# Sequence changes in a nanobody against a Bacillales monooxygenase

The target is an antibiotic biosynthesis monooxygenase from Bacillales; the sequence shown may be one domain of it. The binder is a nanobody of 118 residues. Numbering is sequential along each chain.

Target sequence: MFVKIYQYRIQPNKEEEYLEIQEKAAAIYAKHIDLKSVHIIYNANHSKWIQITWFKDEESYNRGIKLVNKEIERKKDLWQAFQSVLESRN

Starting nanobody: QVKLEESGGGLVQAGGSLRLSCAASGRTSRIYRMGWFRQTPGKERELVAAINSDGSSTHYADSVKGRFTISRDNAKSTVYLQMNSLKPEDTAVYYCAAKDDWILFDYWGPGTQVTVSS

Predicted complex (target, then binder):
């Protein structure tokens, strides 16, 4: 089991755009990595979104993540779209 | 694990130059992108510049375009930030950061202070 955990703030009124970005990204991940689950949790007390991504193992992640990154880079729109909905750039 | 260590910070007069370096060690083959952030007290970190591991793509904050240049050493997992025409508002702690995916930078160095005096 290999898990990546992210926390970030999304700009007010950008939640629908953020969720659409996550849907597109999940489709790209599913092509290249043995993705077991994605959990997206909103913590209203801190205005933060928590993303927990569960993969089969680290070796599968290491092999597939390079292909995911290349596909996302060819589609600059997705990376730029994610940066545009973050409350602060990361 | 990926470990990052910055160097090259210091005190410089306005109009001067500094070059920051960031050496990455550990599982560096999986690094997708490296970059520089800066932070002043009481403010959130802001992205200054980023570069892909193969050097094919760079990004700059508008406030530093034309003055700062990010580059990398092809033979090492090291990135540089050349900072020219420095202004007092560039004063900050500069952090090297790295990511292995497109989402967020999740490896961070301890930071190096840059102070630009008038």
């Amino acid at each position: 089991m290999f898990v990546k955990i992210y926390q970030y703030r999304i700009q007010p009124n950008k939640e629908e755009e953020y969720l659409e970005i996550q849907e597109k990204a999940a489709a790209i991940y599913a092509k290249h990595i043995d993705l077991k689950s994605v959990h997206i949790i909103y913590n209203a007390n801190h205005s933060k979104w928590i993303q927990i991504t569960w993969f089969k193992d680290e070796e599968s992640y290491n092999r597939g993540i390079k292909l995911v990154n290349k596909e996302i880079e060819r589609k600059k729109d997705l990376w730029q779209a994610f940066q545009s909905v973050l409350e602060s750039r990361n | 694990q990926v470990k990052l260590e910055e160097s090259g910070g210091g005190l410089v007069q306005a109009g001067g130059s500094l070059r920051l370096s960031c050496a990455a060690s550990g599982r560096t083959s999986r690094i997708y992108r490296m970059g520089w952030f800066r932070q002043t007290p009481g403010k959130e970190r802001e992205l200054v510049a980023a570069i892909n591991s193969d050097g094919s793509s760079t990004h700059y904050a508008d406030s530093v375009k034309g003055r700062f240049t990010i580059s990398r050493d092809n033979a090492k997992s090291t990135v540089y930030l050349q900072m020219n025409s420095l202004k007092p508002e560039d004063t900050a702690v500069y952090y090297c950061a790295a990511k292995d995916d497109w989402i967020l930078f999740d490896y961070w160095g301890p930071g190096t202070q840059v102070t630009v005096s008038s």

The site on the target combines several surfaces. Helical residues Ile21, Ala25, Tyr29, Ile72, Trp79 and Phe82 form a greasy, largely aromatic patch. Glu58 and Glu73 add negative charge nearby, with Asn62 and Asn69 as polar neighbors. Strand residues Lys4, Tyr6 and Tyr8 form another face, and Asn90 lies at the chain's end.

In the starting nanobody, CDR3 covers most of this ground. Trp102 fills the greasy patch, Asp101 meets Tyr6 and Tyr61, and Arg30 of CDR1 pairs with Glu58. Structures and outcomes alike are computed from modeled complexes, not measured, and whether any of these designs really binds is unknown. Each design below is compared with the working design, the best one so far.

## 1. Glutamate in place of Asp106, leucine in place of Tyr107

Both swaps fall late in CDR3. In the starting nanobody, Asp106 forms a salt bridge with the target's Lys4, while Tyr107 makes only glancing contact with that lysine.

The variant with both swaps should bind the target more tightly than the starting nanobody, by a plain predicted margin. It becomes the working design, carrying Glu106 and Leu107.

Glu106 keeps the salt bridge and also rests against Tyr6. Leu107 has no steady target contact, and a hydrogen bond from the binder's Glu44 to Ser88 disappears. The longer acid probably helps by reaching Tyr6 without giving up Lys4, but the two swaps are not separated.

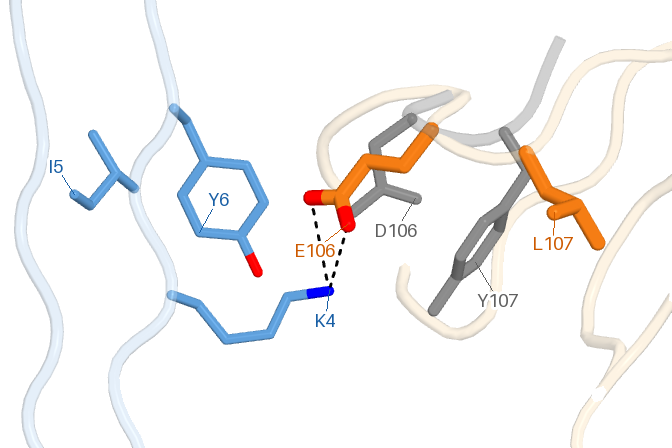
Glutamate in place of Asp106 and leucine in place of Tyr107, with the old side chains gray, the new ones orange, and target residues Lys4, Ile5 and Tyr6 blue. In every panel, a dashed line is a polar contact in that particular model; the discussion ignores those that don't recur across predictions.

## 2. Tyrosine in place of Ser57

Ser57 sits in CDR2 and has no steady contact with the target in the working design.

Tyrosine in place of Ser57 in the binder: by prediction, likely a far poorer binder than the working design, which stays unchanged.

The variant's placement on the target is not modeled reliably, so its new contacts are unknown. Ser57 has no contact to lose, so the contacts leave the drop unexplained; the much larger side chain may simply be hard to accommodate.

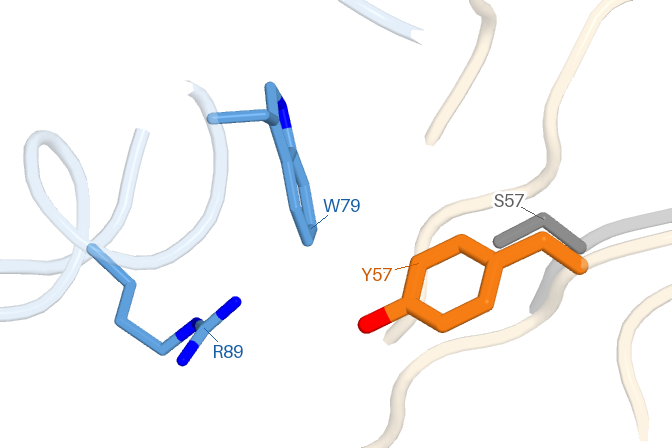
Tyrosine in place of Ser57, laid onto the earlier design's pose, with target residues Trp79 and Arg89.

## 3. Isoleucine in place of Arg30

Arg30, in CDR1, forms a salt bridge with the target's Glu58 and both hydrogen-bonds to and rests against Asn62. It also lies near Lys4, which carries the same charge.

Here isoleucine in place of Arg30 lowers predicted binding by a plain margin. Arg30 is kept.

No dependable arrangement is available for the new side chain. The likely cost is the positive charge facing Glu58, which isoleucine cannot supply.

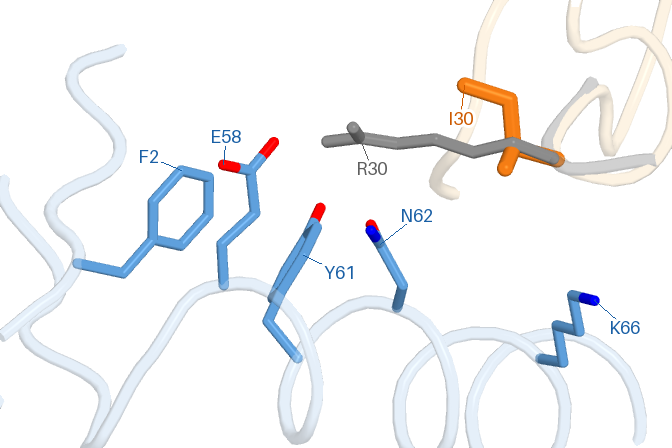
Isoleucine in place of Arg30, with target residues Phe2, Glu58, Tyr61, Asn62 and Lys66.

## 4. Glutamate in place of Arg30, phenylalanine in place of Tyr32

Both swaps are in CDR1. Arg30 holds Glu58 and Asn62, as before, and Tyr32 lies against the target's Asn69 and Glu73.

Binder with glutamate in place of Arg30 and phenylalanine in place of Tyr32 — a plainly weaker predicted hit than the working design, which carries on without either swap.

The model does not settle how this variant sits. Glutamate would place a negative charge near Glu58, a likely source of repulsion, but this design cannot show how much Phe32 contributes.

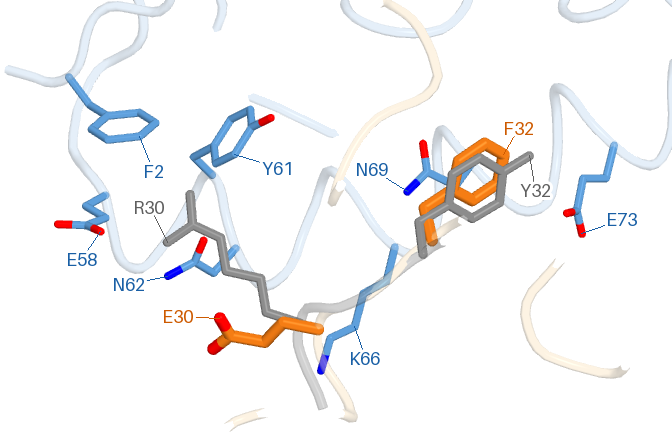
Glutamate in place of Arg30 and phenylalanine in place of Tyr32, with target residues Phe2, Glu58, Tyr61, Asn62, Lys66, Asn69 and Glu73.

## 5. Leucine in place of Phe105

Phe105, in CDR3, lies against the target's Asn90, and its backbone hydrogen-bonds to the same residue.

When leucine in place of Phe105 is introduced into the working design, predicted binding to the target declines sharply. Phe105 stays.

The variant's contacts cannot be read with confidence. Leucine is also greasy, so the loss suggests that the flat aromatic ring matters here, not just its oily character.

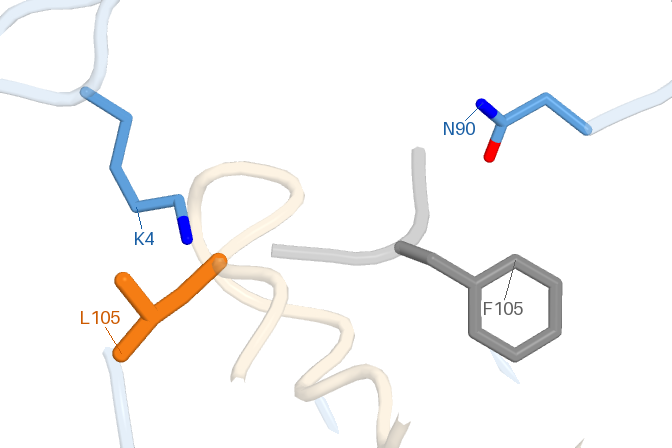
Leucine in place of Phe105, laid onto the earlier design's pose, with target residues Lys4 and Asn90.

## 6. Tyrosine in place of Ile103

Ile103, in CDR3, nestles against the target's Tyr6 and Phe82.

When tyrosine in place of Ile103 is introduced, the modeled complex with the target is no tighter and no weaker. The working design keeps Ile103.

Tyr103 still meets Tyr6 and Phe82, and adds contact with Gln22, Tyr29 and Gln51, including hydrogen bonds to both glutamines. The binder's Phe37 also comes to rest against Asn90. These additions bring no predicted gain, perhaps because burying a polar hydroxyl offsets them.

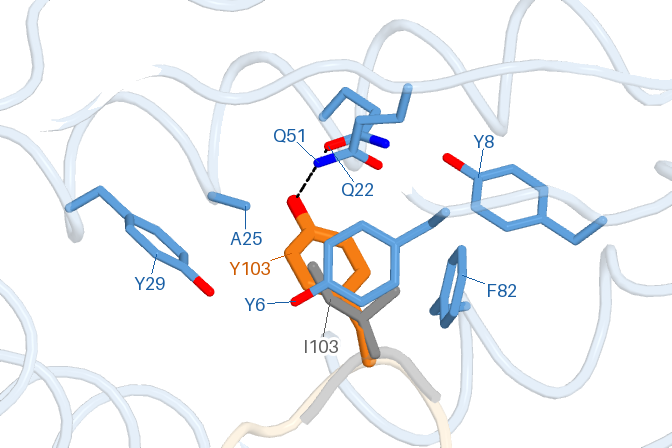
Tyrosine in place of Ile103, with target residues Tyr6, Tyr8, Gln22, Ala25, Tyr29, Gln51 and Phe82.

## 7. Histidine in place of Arg30, valine in place of Ile103

This design pairs a CDR1 swap with a CDR3 swap. Arg30 bridges to Glu58 and bonds to Asn62; Ile103 touches Tyr6 and Phe82.

The variant with both swaps should bind the target much less tightly than the working design, by prediction. Neither is carried forward.

Its pose is too uncertain to list new contacts. Histidine is a weaker, less dependable positive charge than arginine, and valine is smaller than isoleucine; either could contribute, and the design does not separate them.

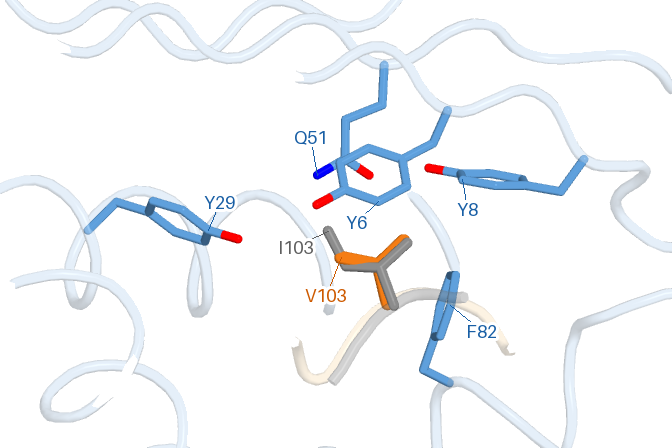
The valine in place of Ile103 from this paired design, with target residues Tyr6, Tyr8, Tyr29, Gln51 and Phe82.

## 8. Threonine in place of Asp101

Asp101, at the heart of CDR3, hydrogen-bonds to the target's Tyr6 and Tyr61 and lies against Tyr6 and Ile65.

Threonine in place of Asp101 in the binder: likely a far poorer binder than the working design, according to the prediction. Asp101 remains.

How threonine would meet the target is unresolved. It can still hydrogen-bond but has no charge, so the acid's negative charge probably matters between the two tyrosines.

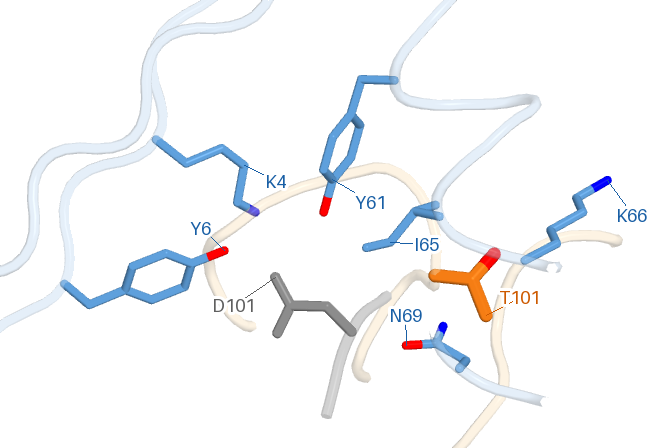
Threonine in place of Asp101, laid onto the earlier design's pose, with target residues Lys4, Tyr6, Tyr61, Ile65, Lys66 and Asn69.

## 9. Glutamine in place of Asp101

The same residue is changed again, with the same hydrogen bonds to Tyr6 and Tyr61 at stake.

Here glutamine in place of Asp101 lowers predicted binding by a large margin. The working design is unchanged.

Again the modeled placement cannot be trusted in detail. Glutamine is polar but longer and uncharged, which fits the inference that this spot favors a compact acid.

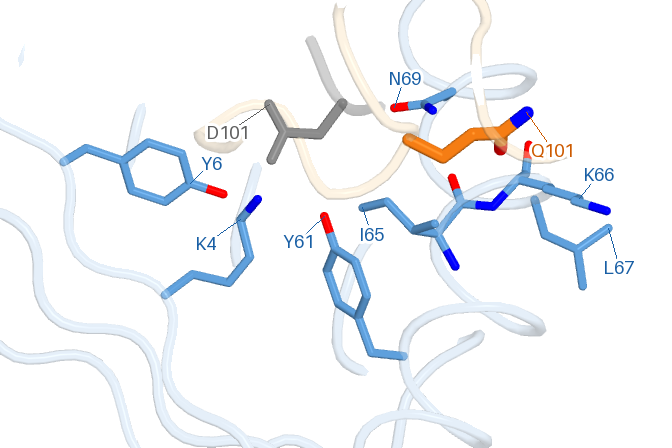
Glutamine in place of Asp101, laid onto the earlier design's pose, with target residues Lys4, Tyr6, Tyr61, Ile65, Lys66, Leu67 and Asn69.

## 10. Glutamate in place of Arg30

This swap appeared earlier beside a change at Tyr32; here it stands alone. Arg30 still bridges to Glu58 and contacts Asn62.

Binder with glutamate in place of Arg30 — a plainly weaker predicted hit than the working design, which retains the arginine.

The new contacts remain unclear, but the swap alone is enough to lower predicted binding. Reversing the charge opposite Glu58 is the likely reason.

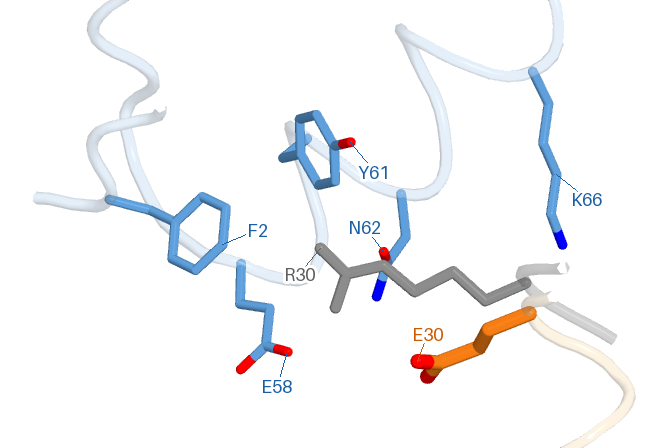
Glutamate in place of Arg30, with target residues Phe2, Glu58, Tyr61, Asn62 and Lys66.

## 11. Tyrosine in place of Asn52, tyrosine in place of Leu104

Asn52, in CDR2, only grazes the target's Glu73. Leu104, in CDR3, sits against Tyr6, Tyr8 and Asn90.

When both tyrosines are introduced into the working design, predicted binding to the target declines sharply. Asn52 and Leu104 are kept.

No trustworthy pose shows where the tyrosines go. Leu104 has more contact to lose, and a bulkier ring may crowd its place, but the blame cannot be divided.

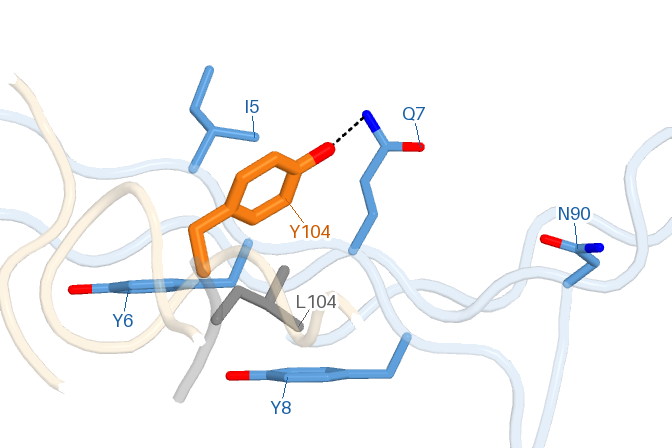
The tyrosine in place of Leu104 from this paired design, with target residues Ile5, Tyr6, Gln7, Tyr8 and Asn90.

## 12. Glycine in place of Tyr32

Tyr32 of CDR1 rests against the target's Asn69 and Glu73.

When glycine in place of Tyr32 is introduced, the modeled complex with the target is much weaker. Tyr32 stays.

The variant's arrangement is uncertain. Glycine has no side chain to cover Asn69 and Glu73, so lost contact is the likely reason.

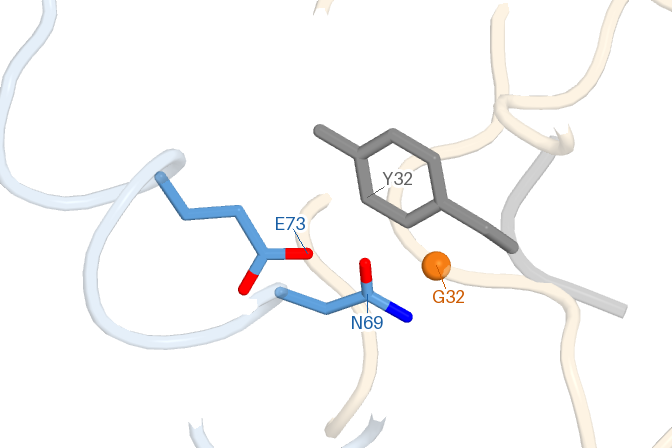
Glycine in place of Tyr32, with target residues Asn69 and Glu73.

## 13. Threonine in place of Ser29

Ser29, also in CDR1, makes only marginal contact with the target's Lys66.

The variant with threonine in place of Ser29 should bind the target far less tightly than the working design, by prediction. Ser29 is retained.

The model gives no firm picture of Thr29. The swap adds just one methyl group and keeps the hydroxyl, so the contacts do not explain so large a drop.

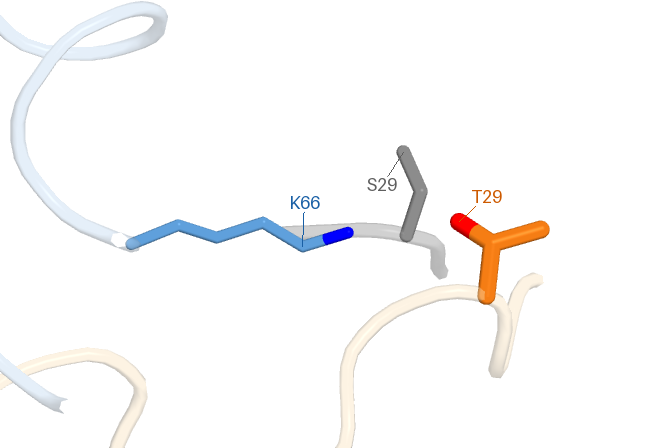
Threonine in place of Ser29, with target residue Lys66.

## 14. Glycine in place of Leu104

Leu104 covers Tyr6, Tyr8 and Asn90 on the target.

Glycine in place of Leu104 in the binder: likely a poorer binder than the working design, by a plain predicted margin. Leu104 remains.

The resulting contacts cannot be assigned. Losing the greasy side chain beside two tyrosines probably accounts for the decline.

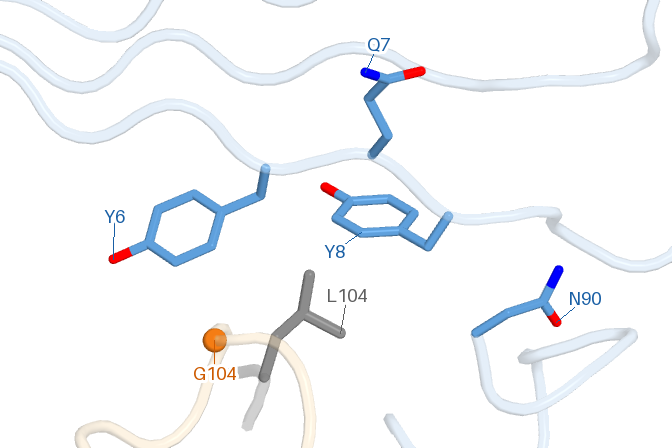
Glycine in place of Leu104, with target residues Tyr6, Gln7, Tyr8 and Asn90.

## 15. Leucine in place of Tyr32, histidine in place of Arg33

These neighbors in CDR1 touch different parts of the target: Tyr32 meets Asn69 and Glu73, and Arg33 lies against Trp79.

Here the paired swap lowers predicted binding by a large margin. The working design keeps both original residues.

Where the new side chains settle is not known. Leucine lacks an aromatic ring and histidine is smaller than arginine, so either could cost contact; their effects remain entangled.

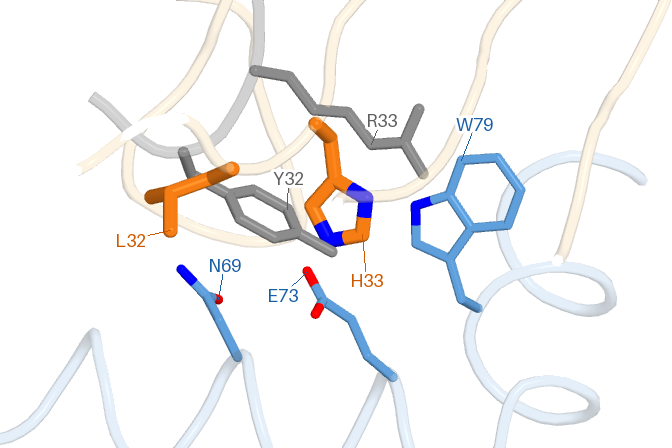
Leucine in place of Tyr32 and histidine in place of Arg33, with target residues Asn69, Glu73 and Trp79.

## 16. Isoleucine in place of Leu104

Leu104 is changed once more, from its position against Tyr6, Tyr8 and Asn90.

Binder with isoleucine in place of Leu104 — a far stronger predicted hit than the working design. Ile104 is carried forward with Glu106 and Leu107.

Ile104 touches the same three target residues, and neighboring Ile103 now also reaches Tyr8. The branched side chain may suit this spot better, though one added contact hardly explains so large a gain.

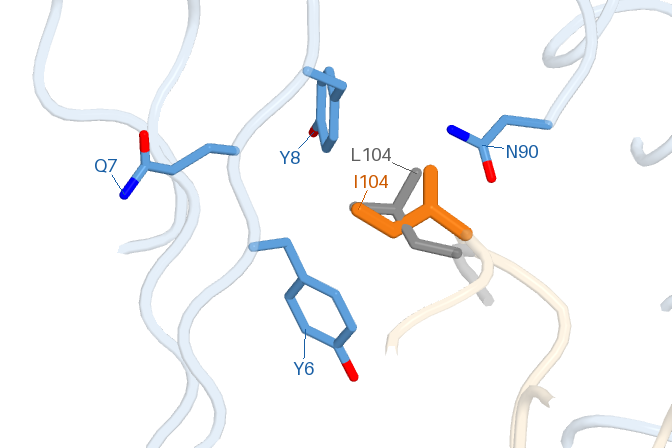
Isoleucine in place of Leu104, with target residues Tyr6, Gln7, Tyr8 and Asn90.

## 17. Glutamine in place of Asp100

Asp100, in CDR3, forms a salt bridge with the target's Lys4, hydrogen-bonds to and rests against Tyr61, and bonds to Asn69 through its backbone.

When glutamine in place of Asp100 is introduced into the working design, predicted binding to the target improves by a plain margin. Gln100 joins the working design.

Gln100 stays against Tyr61, keeps the backbone bond to Asn69 and gains a hydrogen bond to Asn62, while Arg30 loses its own bond there. Glu106 can still answer Lys4's charge, which may make the lost salt bridge affordable; the contacts alone do not explain the gain.

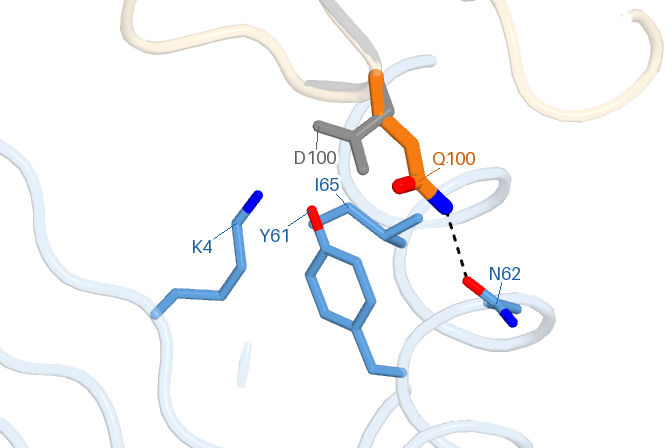
Glutamine in place of Asp100, with target residues Lys4, Tyr61, Asn62 and Ile65.

## The best design and what this target wants

The last working design is the best overall, with a large predicted improvement over the start. It carries Gln100, Ile104, Glu106 and Leu107.

Final sequence: QVKLEESGGGLVQAGGSLRLSCAASGRTSRIYRMGWFRQTPGKERELVAAINSDGSSTHYADSVKGRFTISRDNAKSTVYLQMNSLKPEDTAVYYCAAKQDWIIFELWGPGTQVTVSS

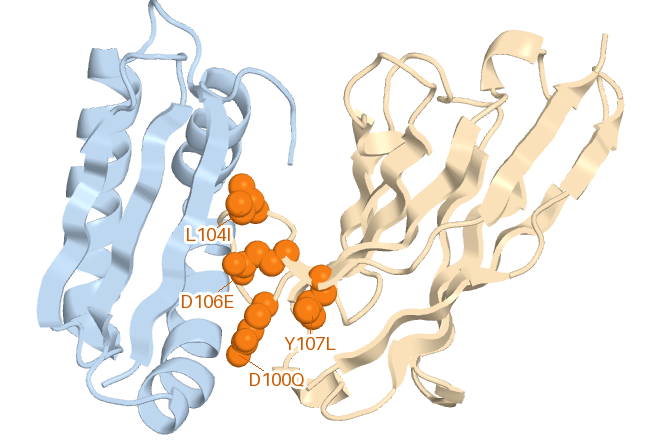
The whole final complex, with the target pale blue, the binder pale orange, and side chains that differ from the start shown as orange spheres.

The predictions favor a CDR3 that joins greasy contact to well-placed charge. At its center, Trp102 fills the patch formed by Ala25, Tyr29, Ile72, Trp79 and Phe82; it was never varied, so its importance is inferred from contacts alone. Asp101 looks demanding: neither threonine nor glutamine replaces the compact acid facing Tyr6 and Tyr61. Position 100 is more forgiving, and a neutral glutamine is favored there while Glu106 pairs with Lys4.

Alongside Tyr6, Tyr8 and Asn90, position 104 favors a branched, greasy side chain: isoleucine over leucine, and leucine over glycine. Tyrosine there did poorly only in a paired design, so that warning is weaker. Position 105 favors phenylalanine over leucine against Asn90. Position 103 accepts isoleucine or tyrosine about equally, while valine was tried only beside a change at Arg30.

In CDR1, a positive charge at position 30 suits Glu58, and isoleucine or glutamate is best avoided. Tyr32 should not be cut back to glycine; phenylalanine and leucine there remain unresolved because each came with another swap. Arg33 pairs with Glu73 and covers Trp79 in the final model, which favors keeping it, though its only test was a paired one. Finally, quiet positions are not free: changes at Ser29 and Ser57 carry large predicted losses despite little or no target contact.